# Minibinder variants against an IclR family transcriptional regulator from Lactobacillales

Target sequence: MQIEDEIYAISYKILKYQPSPLNEQQLIKVAKPYMQEFSQKTGETINLSILYRDEIYIIHSESGESYMLQSSLTPVTDLYCSSMGKIFLSEMAADELEKYYQKPLFKRTINTIIHYPDFCEEQQKIKQNHIAYDHEEYEYGLTCMATGLYQNGQLIAALGCSGPTTRLGFKSLAQLEENLKKTAETINQLLEV

Starting binder sequence: NRERRRRARELLREARRAWRRAYRDGRVDYRDEDEISPDTRSGRFLYENLAFARRALREAERQ

Modelled complex:
């Protein structure tokens, strides 16, 4: 009797600490119309990602207009070298974050952040501005920006926009950032119901 | 018109700088901008930057 009660309590605690109260299908269903609006308005691709085992997984993507040059990230990407990954890293506890940076990280470009103290500076900017940038840290000529999706104050996903550095700069990084944040704010409001 | 052309030329210089950074860092081995290929991930983004800048310049020169 008492052993069964402990088993149920353990099971309840495990379920209570699952990463998201929504399954992936429900999250995509909520986000998709507003991701479509972003891509139609800006002409740029927008990605929705989740965290799993220290990697980001792109679970949905909306492509920009057909006559514009488009680029996409791979479906699975490391955290340290991507804007969406930096959103998830920025929410880690300091000891977990420091441990993450103790493993050997490949410096993909001269701009890639591979050391804990350097990321701590980046983390402060992300938390202050609610936006993470990948300034040619994944690939030369590629710029990305990302912001978080939250439910009940908890980070559950990230939205990212990526493309050639010249094209994103031409469209104004500030304007793209504003549109990305608006998209995220709308989705977040719907997640709070 | 003149401002649009100036901006397009700056985009082209920016695209070329991205290529030169990648070349200096040993990530690509293109010795001529015409060799830049979209067939690899690193080449694709360099190619797309150049393609966009060249398109912007062509459009600015038509006006």
């Amino acid at each position: 009797m008492q052993i069964e009660d402990e088993i149920y309590a353990i099971s309840y605690k495990i379920l209570k600490y699952q990463p998201s109260p929504l399954n992936e299908q429900q999250l995509i269903k909520v986000a998709k119309p507003y991701m479509q609006e972003f891509s139609q308005k800006t002409g740029e691709t927008i990605n929705l990602s989740i965290l799993y085992r220290d990697e980001i997984y792109i679970i949905h993507s909306e492509s920009g207009e057909s006559y514009m040059l488009q680029s996409s990230l791979t479906p699975v990407t490391d955290l340290y070298c991507s804007s969406m990954g930096k959103i998830f890293l920025s929410e880690m506890a300091a000891d977990e974050l420091e441990k993450y940076y103790q493993k050997p990280l490949f410096k993909r470009t001269i701009n890639t952040i591979i050391h804990y103290p350097d990321f701590c500076e980046e983390q402060q900017k992300i938390k202050q501005n609610h936006i993470a940038y990948d300034h040619e840290e994944y690939e030369y000529g590629l710029t990305c920006m990302a912001t978080g999706l939250y439910q009940n104050g908890q980070l559950i996903a990230a939205l990212g926009c990526s493309g050639p550095t010249t094209r994103l700069g031409f469209k104004s990084l500030a304007q793209l950032e504003e549109n990305l944040k608006k998209t995220a704010e709308t989705i977040n409001q719907l997640l709070e119901v | 018109n003149r401002e649009r052309r100036r901006r397009a030329r700056e985009l082209l210089r920016e695209a070329r700088r991205a290529w030169r950074r990648a070349y200096r860092d040993g990530r690509v081995d293109y010795r001529d901008e015409d060799e830049i290929s979209p067939d690899t991930r690193s080449g694709r983004f360099l190619y797309e930057n150049l393609a966009f800048a060249r398109r912007a310049l062509r459009e600015a020169e038509r006006q």

All structures and binding effects described here were predicted by computation, and none was measured experimentally.

## The binder's loop and the target's Tyr140

Phenylalanine in place of binder Arg27 ranked far worse than the starting design, the initial baseline. From the loop between the binder's helices, the arginine had hydrogen-bonded to the target backbone at Lys107 and Arg108 and rested against target Tyr140. The variant could not be placed on the target with confidence, perhaps because a phenyl ring cannot donate such bonds.

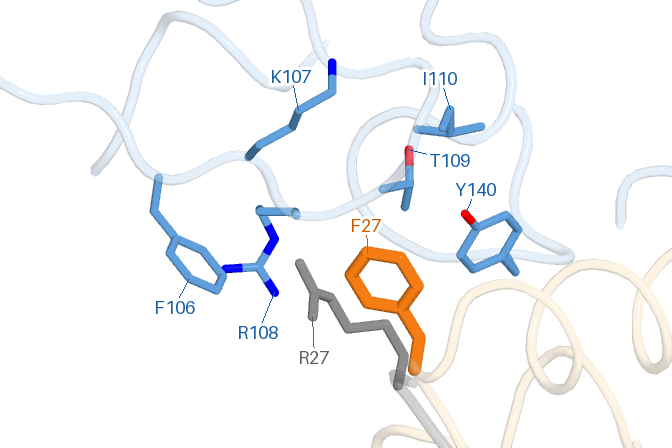
Phenylalanine in place of binder Arg27, with the old side chain in gray, the new one in orange, and target residues including Lys107, Arg108 and Tyr140 in blue. In every panel, a dashed line is a polar contact in that particular model; the description keeps to bonds found in a majority of the models.

With proline in place of Glu33, in the same loop, the predicted effect was strongly negative. No reliable binding arrangement emerged, although the glutamate had made no persistent contact with the target. Contacts therefore did not explain the result, but proline's constrained backbone may have distorted the loop.

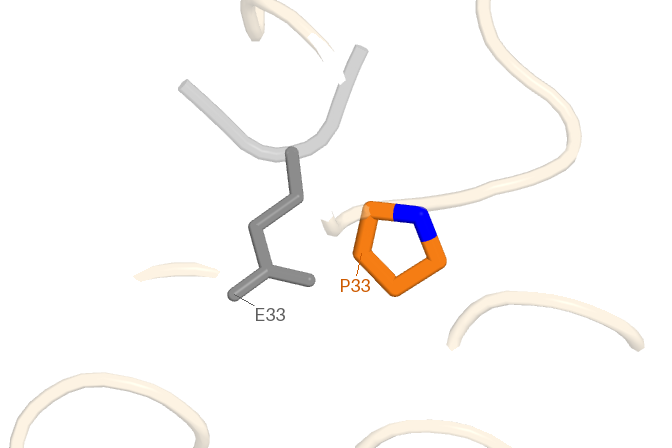
Proline in place of binder Glu33, with no target residue near enough to be drawn.

A variant with phenylalanine in place of Leu46, on the binder's second helix, ranked far worse. Leucine had lain against target Tyr140, whereas the modelled position of the variant was uncertain. The larger, rigid ring may not have fitted the space beside the tyrosine.

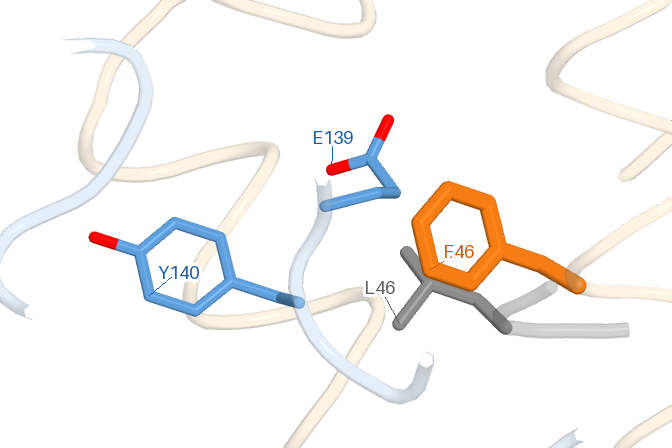
Phenylalanine in place of binder Leu46, beside target Glu139 and Tyr140.

## Helix contacts around the target's Thr166 and Tyr140

Asparagine in place of Glu14, on the first helix, had a negative predicted effect. Both side chains only grazed target Thr166, and binder Glu48 gained a contact with target Met68. The contacts offered no clear cause, though asparagine's poorer tendency to form helices may have contributed.

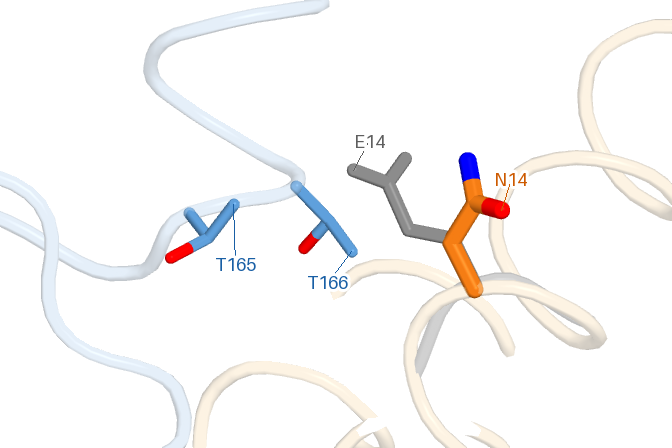
Asparagine in place of binder Glu14, near target Thr165 and Thr166.

Threonine in place of Asp25, late in the first helix, ranked far worse. Aspartate had both hydrogen-bonded to target Tyr140 and nestled against it. Threonine kept a hydrogen bond but lost the close fit, while binder Arg27 gained a salt bridge to target Glu139. The carboxylate's shape or charge may have mattered beyond simply providing a bond.

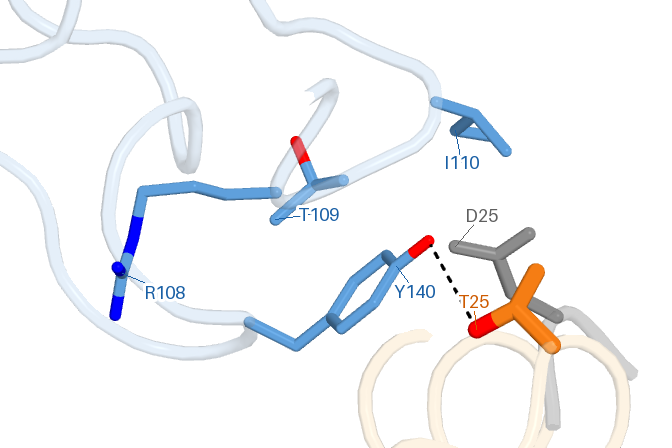
Threonine in place of binder Asp25, with target Arg108, Thr109, Ile110 and Tyr140.

The predicted effect of aspartate in place of Asn49, on the second helix, was strongly negative. Asparagine had hydrogen-bonded to the target backbone at Gly141, Thr165 and Thr166, and to the Thr166 side chain. Aspartate retained bonds to the threonines, but lost the Gly141 bond and a contact with target Pro164, and brought negative charge near target Glu136. The site appeared to need a neutral amide, which can donate hydrogen bonds as well as accept them.

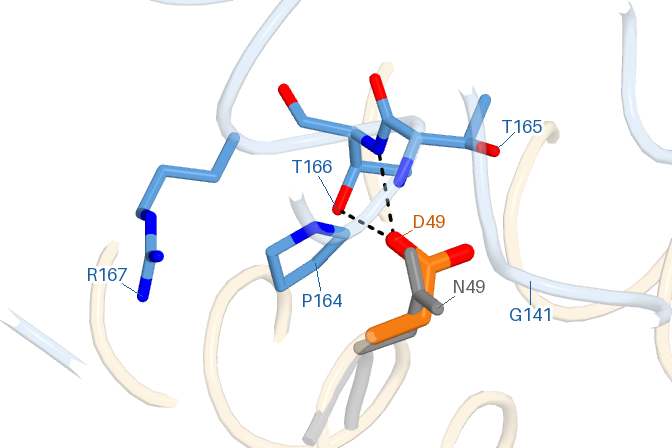
Aspartate in place of binder Asn49, among target Gly141, Pro164, Thr165 and Thr166.

Tyrosine in place of Ser42, together with isoleucine in place of Leu46, ranked far worse. On the second helix, serine's hydrogen bond to target Glu139 gave way to a glancing tyrosine contact. Isoleucine still met target Tyr140, and binder Arg44 reached target Leu69. The lost bond was a plausible cause, but the replacements could not be judged separately.

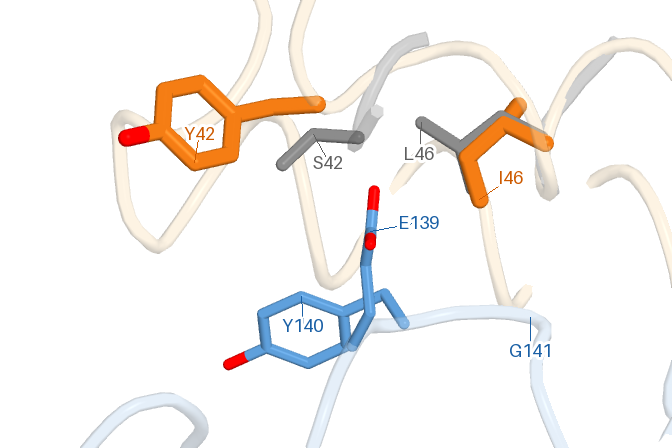
Tyrosine in place of binder Ser42 and isoleucine in place of Leu46, near target Glu139, Tyr140 and Gly141.

Combining asparagine in place of Asp25 with aspartate in place of Ser42 had a negative predicted effect. Asn25 lost the hydrogen bond to target Tyr140 and only brushed that residue and Ile110. Asp42 set a like charge beside target Glu139, where serine had formed a hydrogen bond. Either change could have outweighed a new contact between binder Glu48 and target Met68. The starting design remained the baseline.

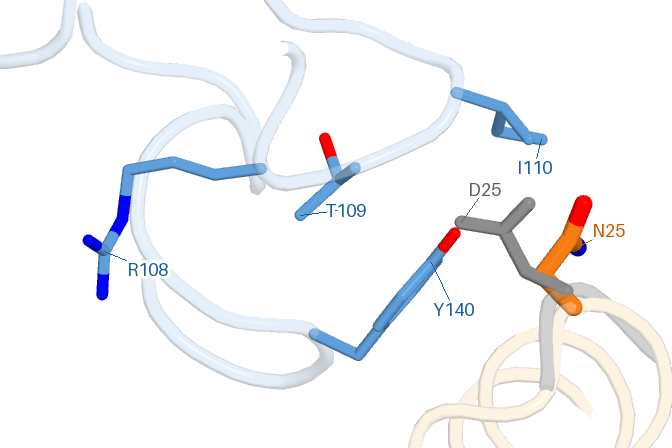
Asparagine in place of binder Asp25, with target Arg108, Thr109, Ile110 and Tyr140.

## The second helix along the target's Glu139 to Leu142

Methionine in place of Arg41, early in the second helix, ranked better. Arginine had touched target Glu139 but held its positive charge close to target Arg108. Methionine kept the Glu139 contact and added one with target Leu73. Binder Phe45 also reached Leu73, and binder Arg27 formed a salt bridge with Glu139. Relief of charge repulsion probably contributed, and this variant became the baseline.

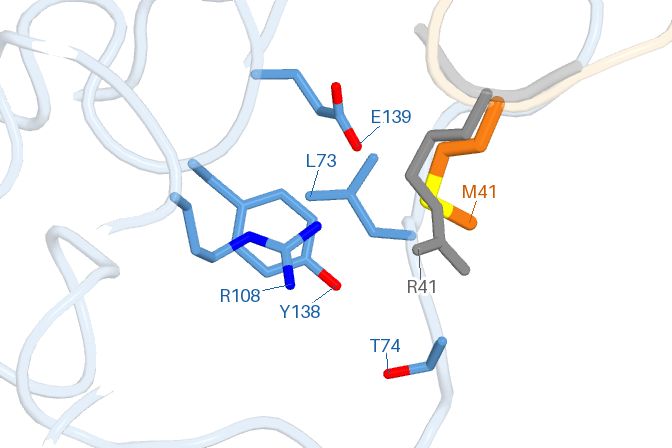
Methionine in place of binder Arg41, with target Leu73, Arg108, Tyr138 and Glu139.

For threonine in place of Leu46, the predicted effect was strongly negative. The shorter, more polar residue no longer held against target Tyr140. Binder Met41 also lost its contacts with target Leu73 and Glu139, and binder Ser42 lost its hydrogen bond, although binder Arg27 settled against target Arg108. Taken with the phenylalanine variant, this suggested that leucine's particular size and shape helped seat the helix.

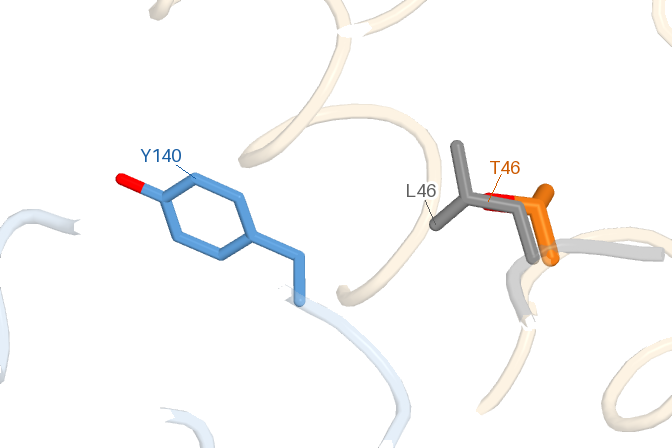
Threonine in place of binder Leu46, beside target Tyr140.

Isoleucine in place of the neighbouring Phe45 ranked better and was carried forward with Met41. In the baseline, the ring had contacted target Leu73, Glu139 and Leu142. Isoleucine kept the latter two and met target Gly141, while binder Ala18 came against target Tyr140. Neither Ile45 nor Met41 now reached Leu73. A more compact hydrophobic side chain may have let the helices sit closer to the target's loop.

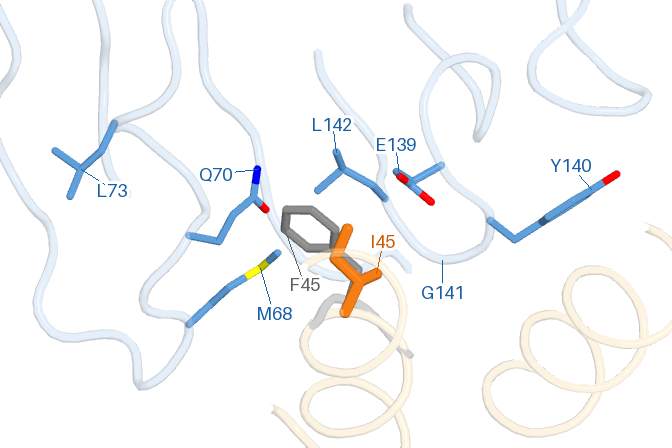
Isoleucine in place of binder Phe45, with target Leu73, Glu139, Gly141 and Leu142.

## The edges of the interface

Glutamine in place of Arg7, paired with isoleucine in place of Val28, had a negative predicted effect. Early in the baseline's first helix, arginine had lain against target Phe170 and hydrogen-bonded to its backbone, whereas glutamine kept only the packing. Neither residue at loop position 28 engaged the target consistently, and binder Glu48 lost a contact with target Tyr67. The missing hydrogen bond was a possible cause, but no variant isolated it.

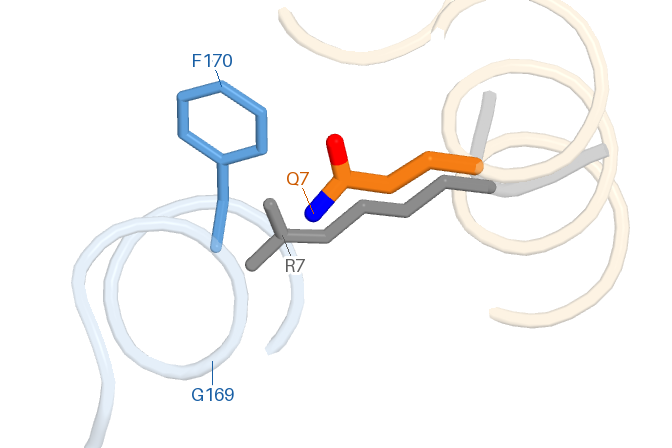
Glutamine in place of binder Arg7, near target Gly169 and Phe170.

The variant with isoleucine in place of Glu14 and glutamine in place of Met41 ranked better, and both replacements entered the baseline. Glutamate had by then been resting on target Thr166, and isoleucine extended this contact to Thr165, plausibly suiting the threonine methyl groups. Gln41 only skimmed target Tyr138 and Glu139, loosening methionine's Glu139 contact while remaining uncharged. Binder Arg44 gained a contact with target Met68, and binder Glu48 lost its contact with target Tyr67. The gain could not be assigned to either replacement alone.

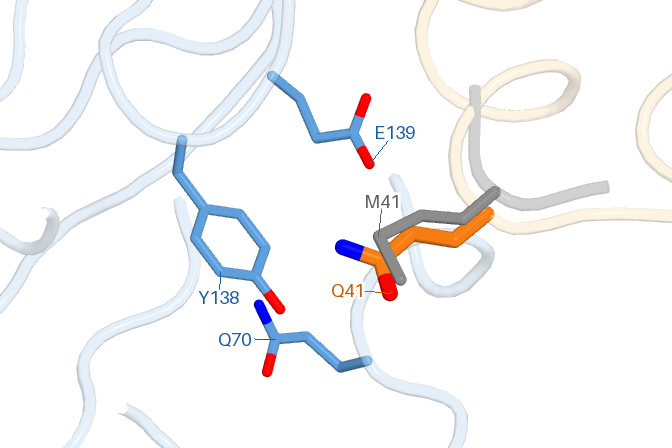
Glutamine in place of binder Met41, with target Gln70, Tyr138 and Glu139.

Lysine in place of Arg44, on the second helix, had an essentially neutral predicted effect and was not kept. Arginine had leaned on target Met68 and Leu69. Lysine instead lay along target Tyr67 and Met68 and hydrogen-bonded to the Tyr67 backbone, an apparently even trade between long, basic side chains.

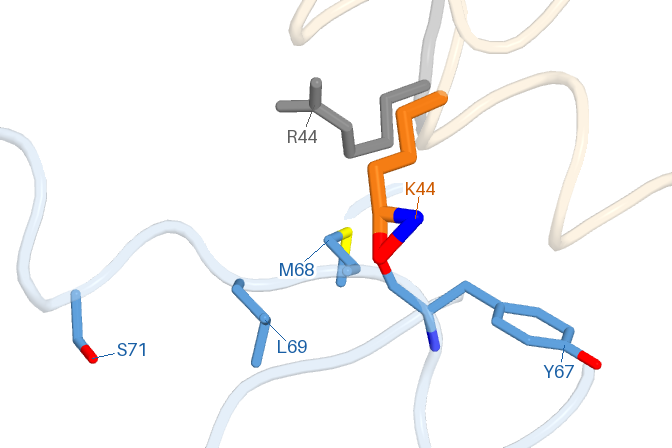
Lysine in place of binder Arg44, beside target Tyr67, Met68 and Leu69.

With glutamate in place of Arg21, on the first helix, the design ranked about the same, and the baseline stood. Arginine had touched target Ile110 and Tyr140. Glutamate kept only the tyrosine contact and approached the like-charged target Glu136, while binder Ala18 lost touch with Tyr140. A new salt bridge from binder Arg17 to Glu136 may have compensated.

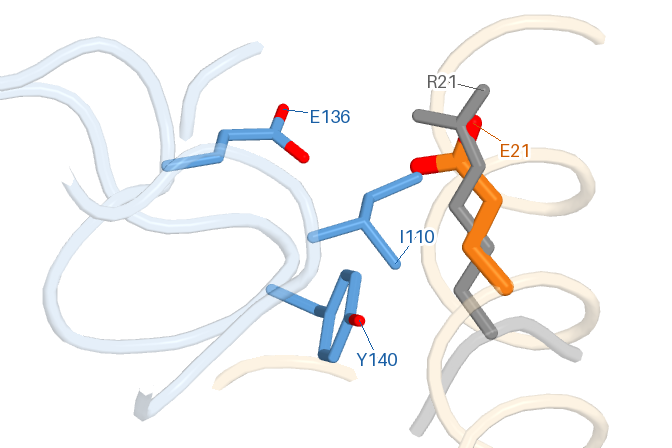
Glutamate in place of binder Arg21, with target Ile110, Glu136 and Tyr140.

## Side chains facing the target's Leu142, Arg108 and Phe170

The predicted effect of glutamate in place of Ile45 was negative. Isoleucine had fitted among target Leu69, Glu139, Gly141 and Leu142. Glutamate hydrogen-bonded to target Ser72 but gave up Leu69 and Gly141. Binder Ile14 also parted from target Thr165, and binder Arg44 from target Met68. A charged group probably suited this partly hydrophobic patch poorly.

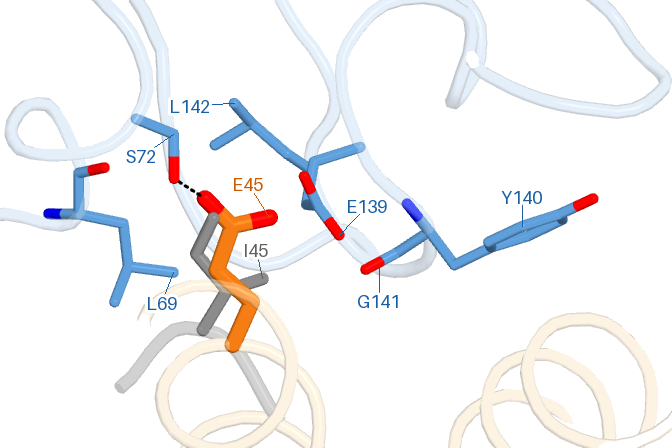
Glutamate in place of binder Ile45, with target Leu69, Ser72, Glu139 and Leu142.

Lysine in place of Arg27 ranked about level with the baseline and was not adopted. It preserved the hydrogen bond to the backbone of target Arg108 and contacted target Tyr140, losing both the salt bridge to Glu139 and the close approach to Arg108's positive charge. Set beside the phenylalanine variant, this suggested that a long hydrogen-bond donor mattered more than arginine itself.

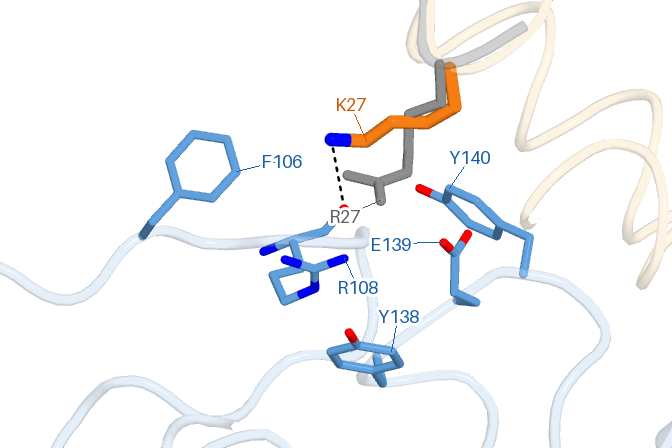
Lysine in place of binder Arg27, with target Arg108, Glu139 and Tyr140.

Isoleucine in place of Phe52, further along the second helix, ranked worse. The ring had spanned target Thr166, Arg167 and Phe170. Isoleucine kept the first two and added Pro164 but fell short of Phe170, so the lost aromatic contact was the likely cost.

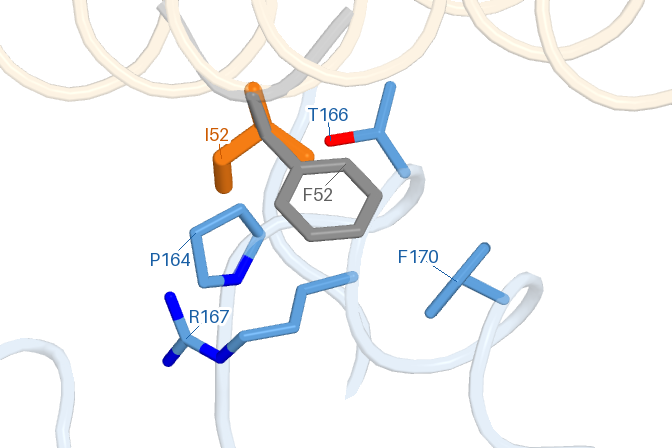
Isoleucine in place of binder Phe52, with target Pro164, Thr166, Arg167 and Phe170.

## What the predictions favor at this target

The best design overall carried isoleucine in place of Glu14, glutamine in place of Arg41 and isoleucine in place of Phe45. It ranked far better than the starting design, and its interface was predicted with confidence.

Final binder sequence: NRERRRRARELLRIARRAWRRAYRDGRVDYRDEDEISPDTQSGRILYENLAFARRALREAERQ

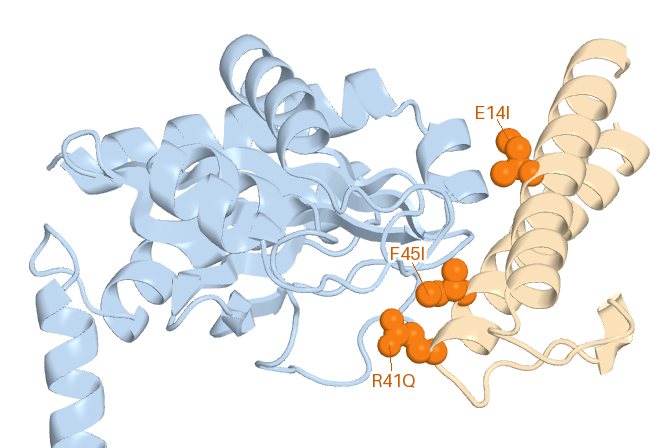
The whole final complex, with the target in pale blue, the binder in pale orange and the side chains that differ from the start as orange spheres.

Around the target's Glu139 to Leu142, the predictions favored closely fitted binder side chains: Asp25 hydrogen-bonding to Tyr140, Leu46 on the second helix, and a compact hydrophobic residue at 45. Position 27 accepted arginine or lysine as a donor to the target's Arg108 backbone, and position 41 fared better uncharged. Ser42 bonded to target Glu139, although it was never replaced alone.

Along the target's Pro164 to Phe170, they favored the neutral amide of binder Asn49 and the aromatic ring of Phe52. Ile14 and Arg7 also made contacts there, with support only from paired replacements. Binder positions 21 and 44 tolerated the alternatives tried.

The predictions argued against acidic residues at binder positions 45 and 49, phenylalanine at 27 or 46, threonine at 25 or 46, asparagine at 14, isoleucine at 52, and proline at loop position 33.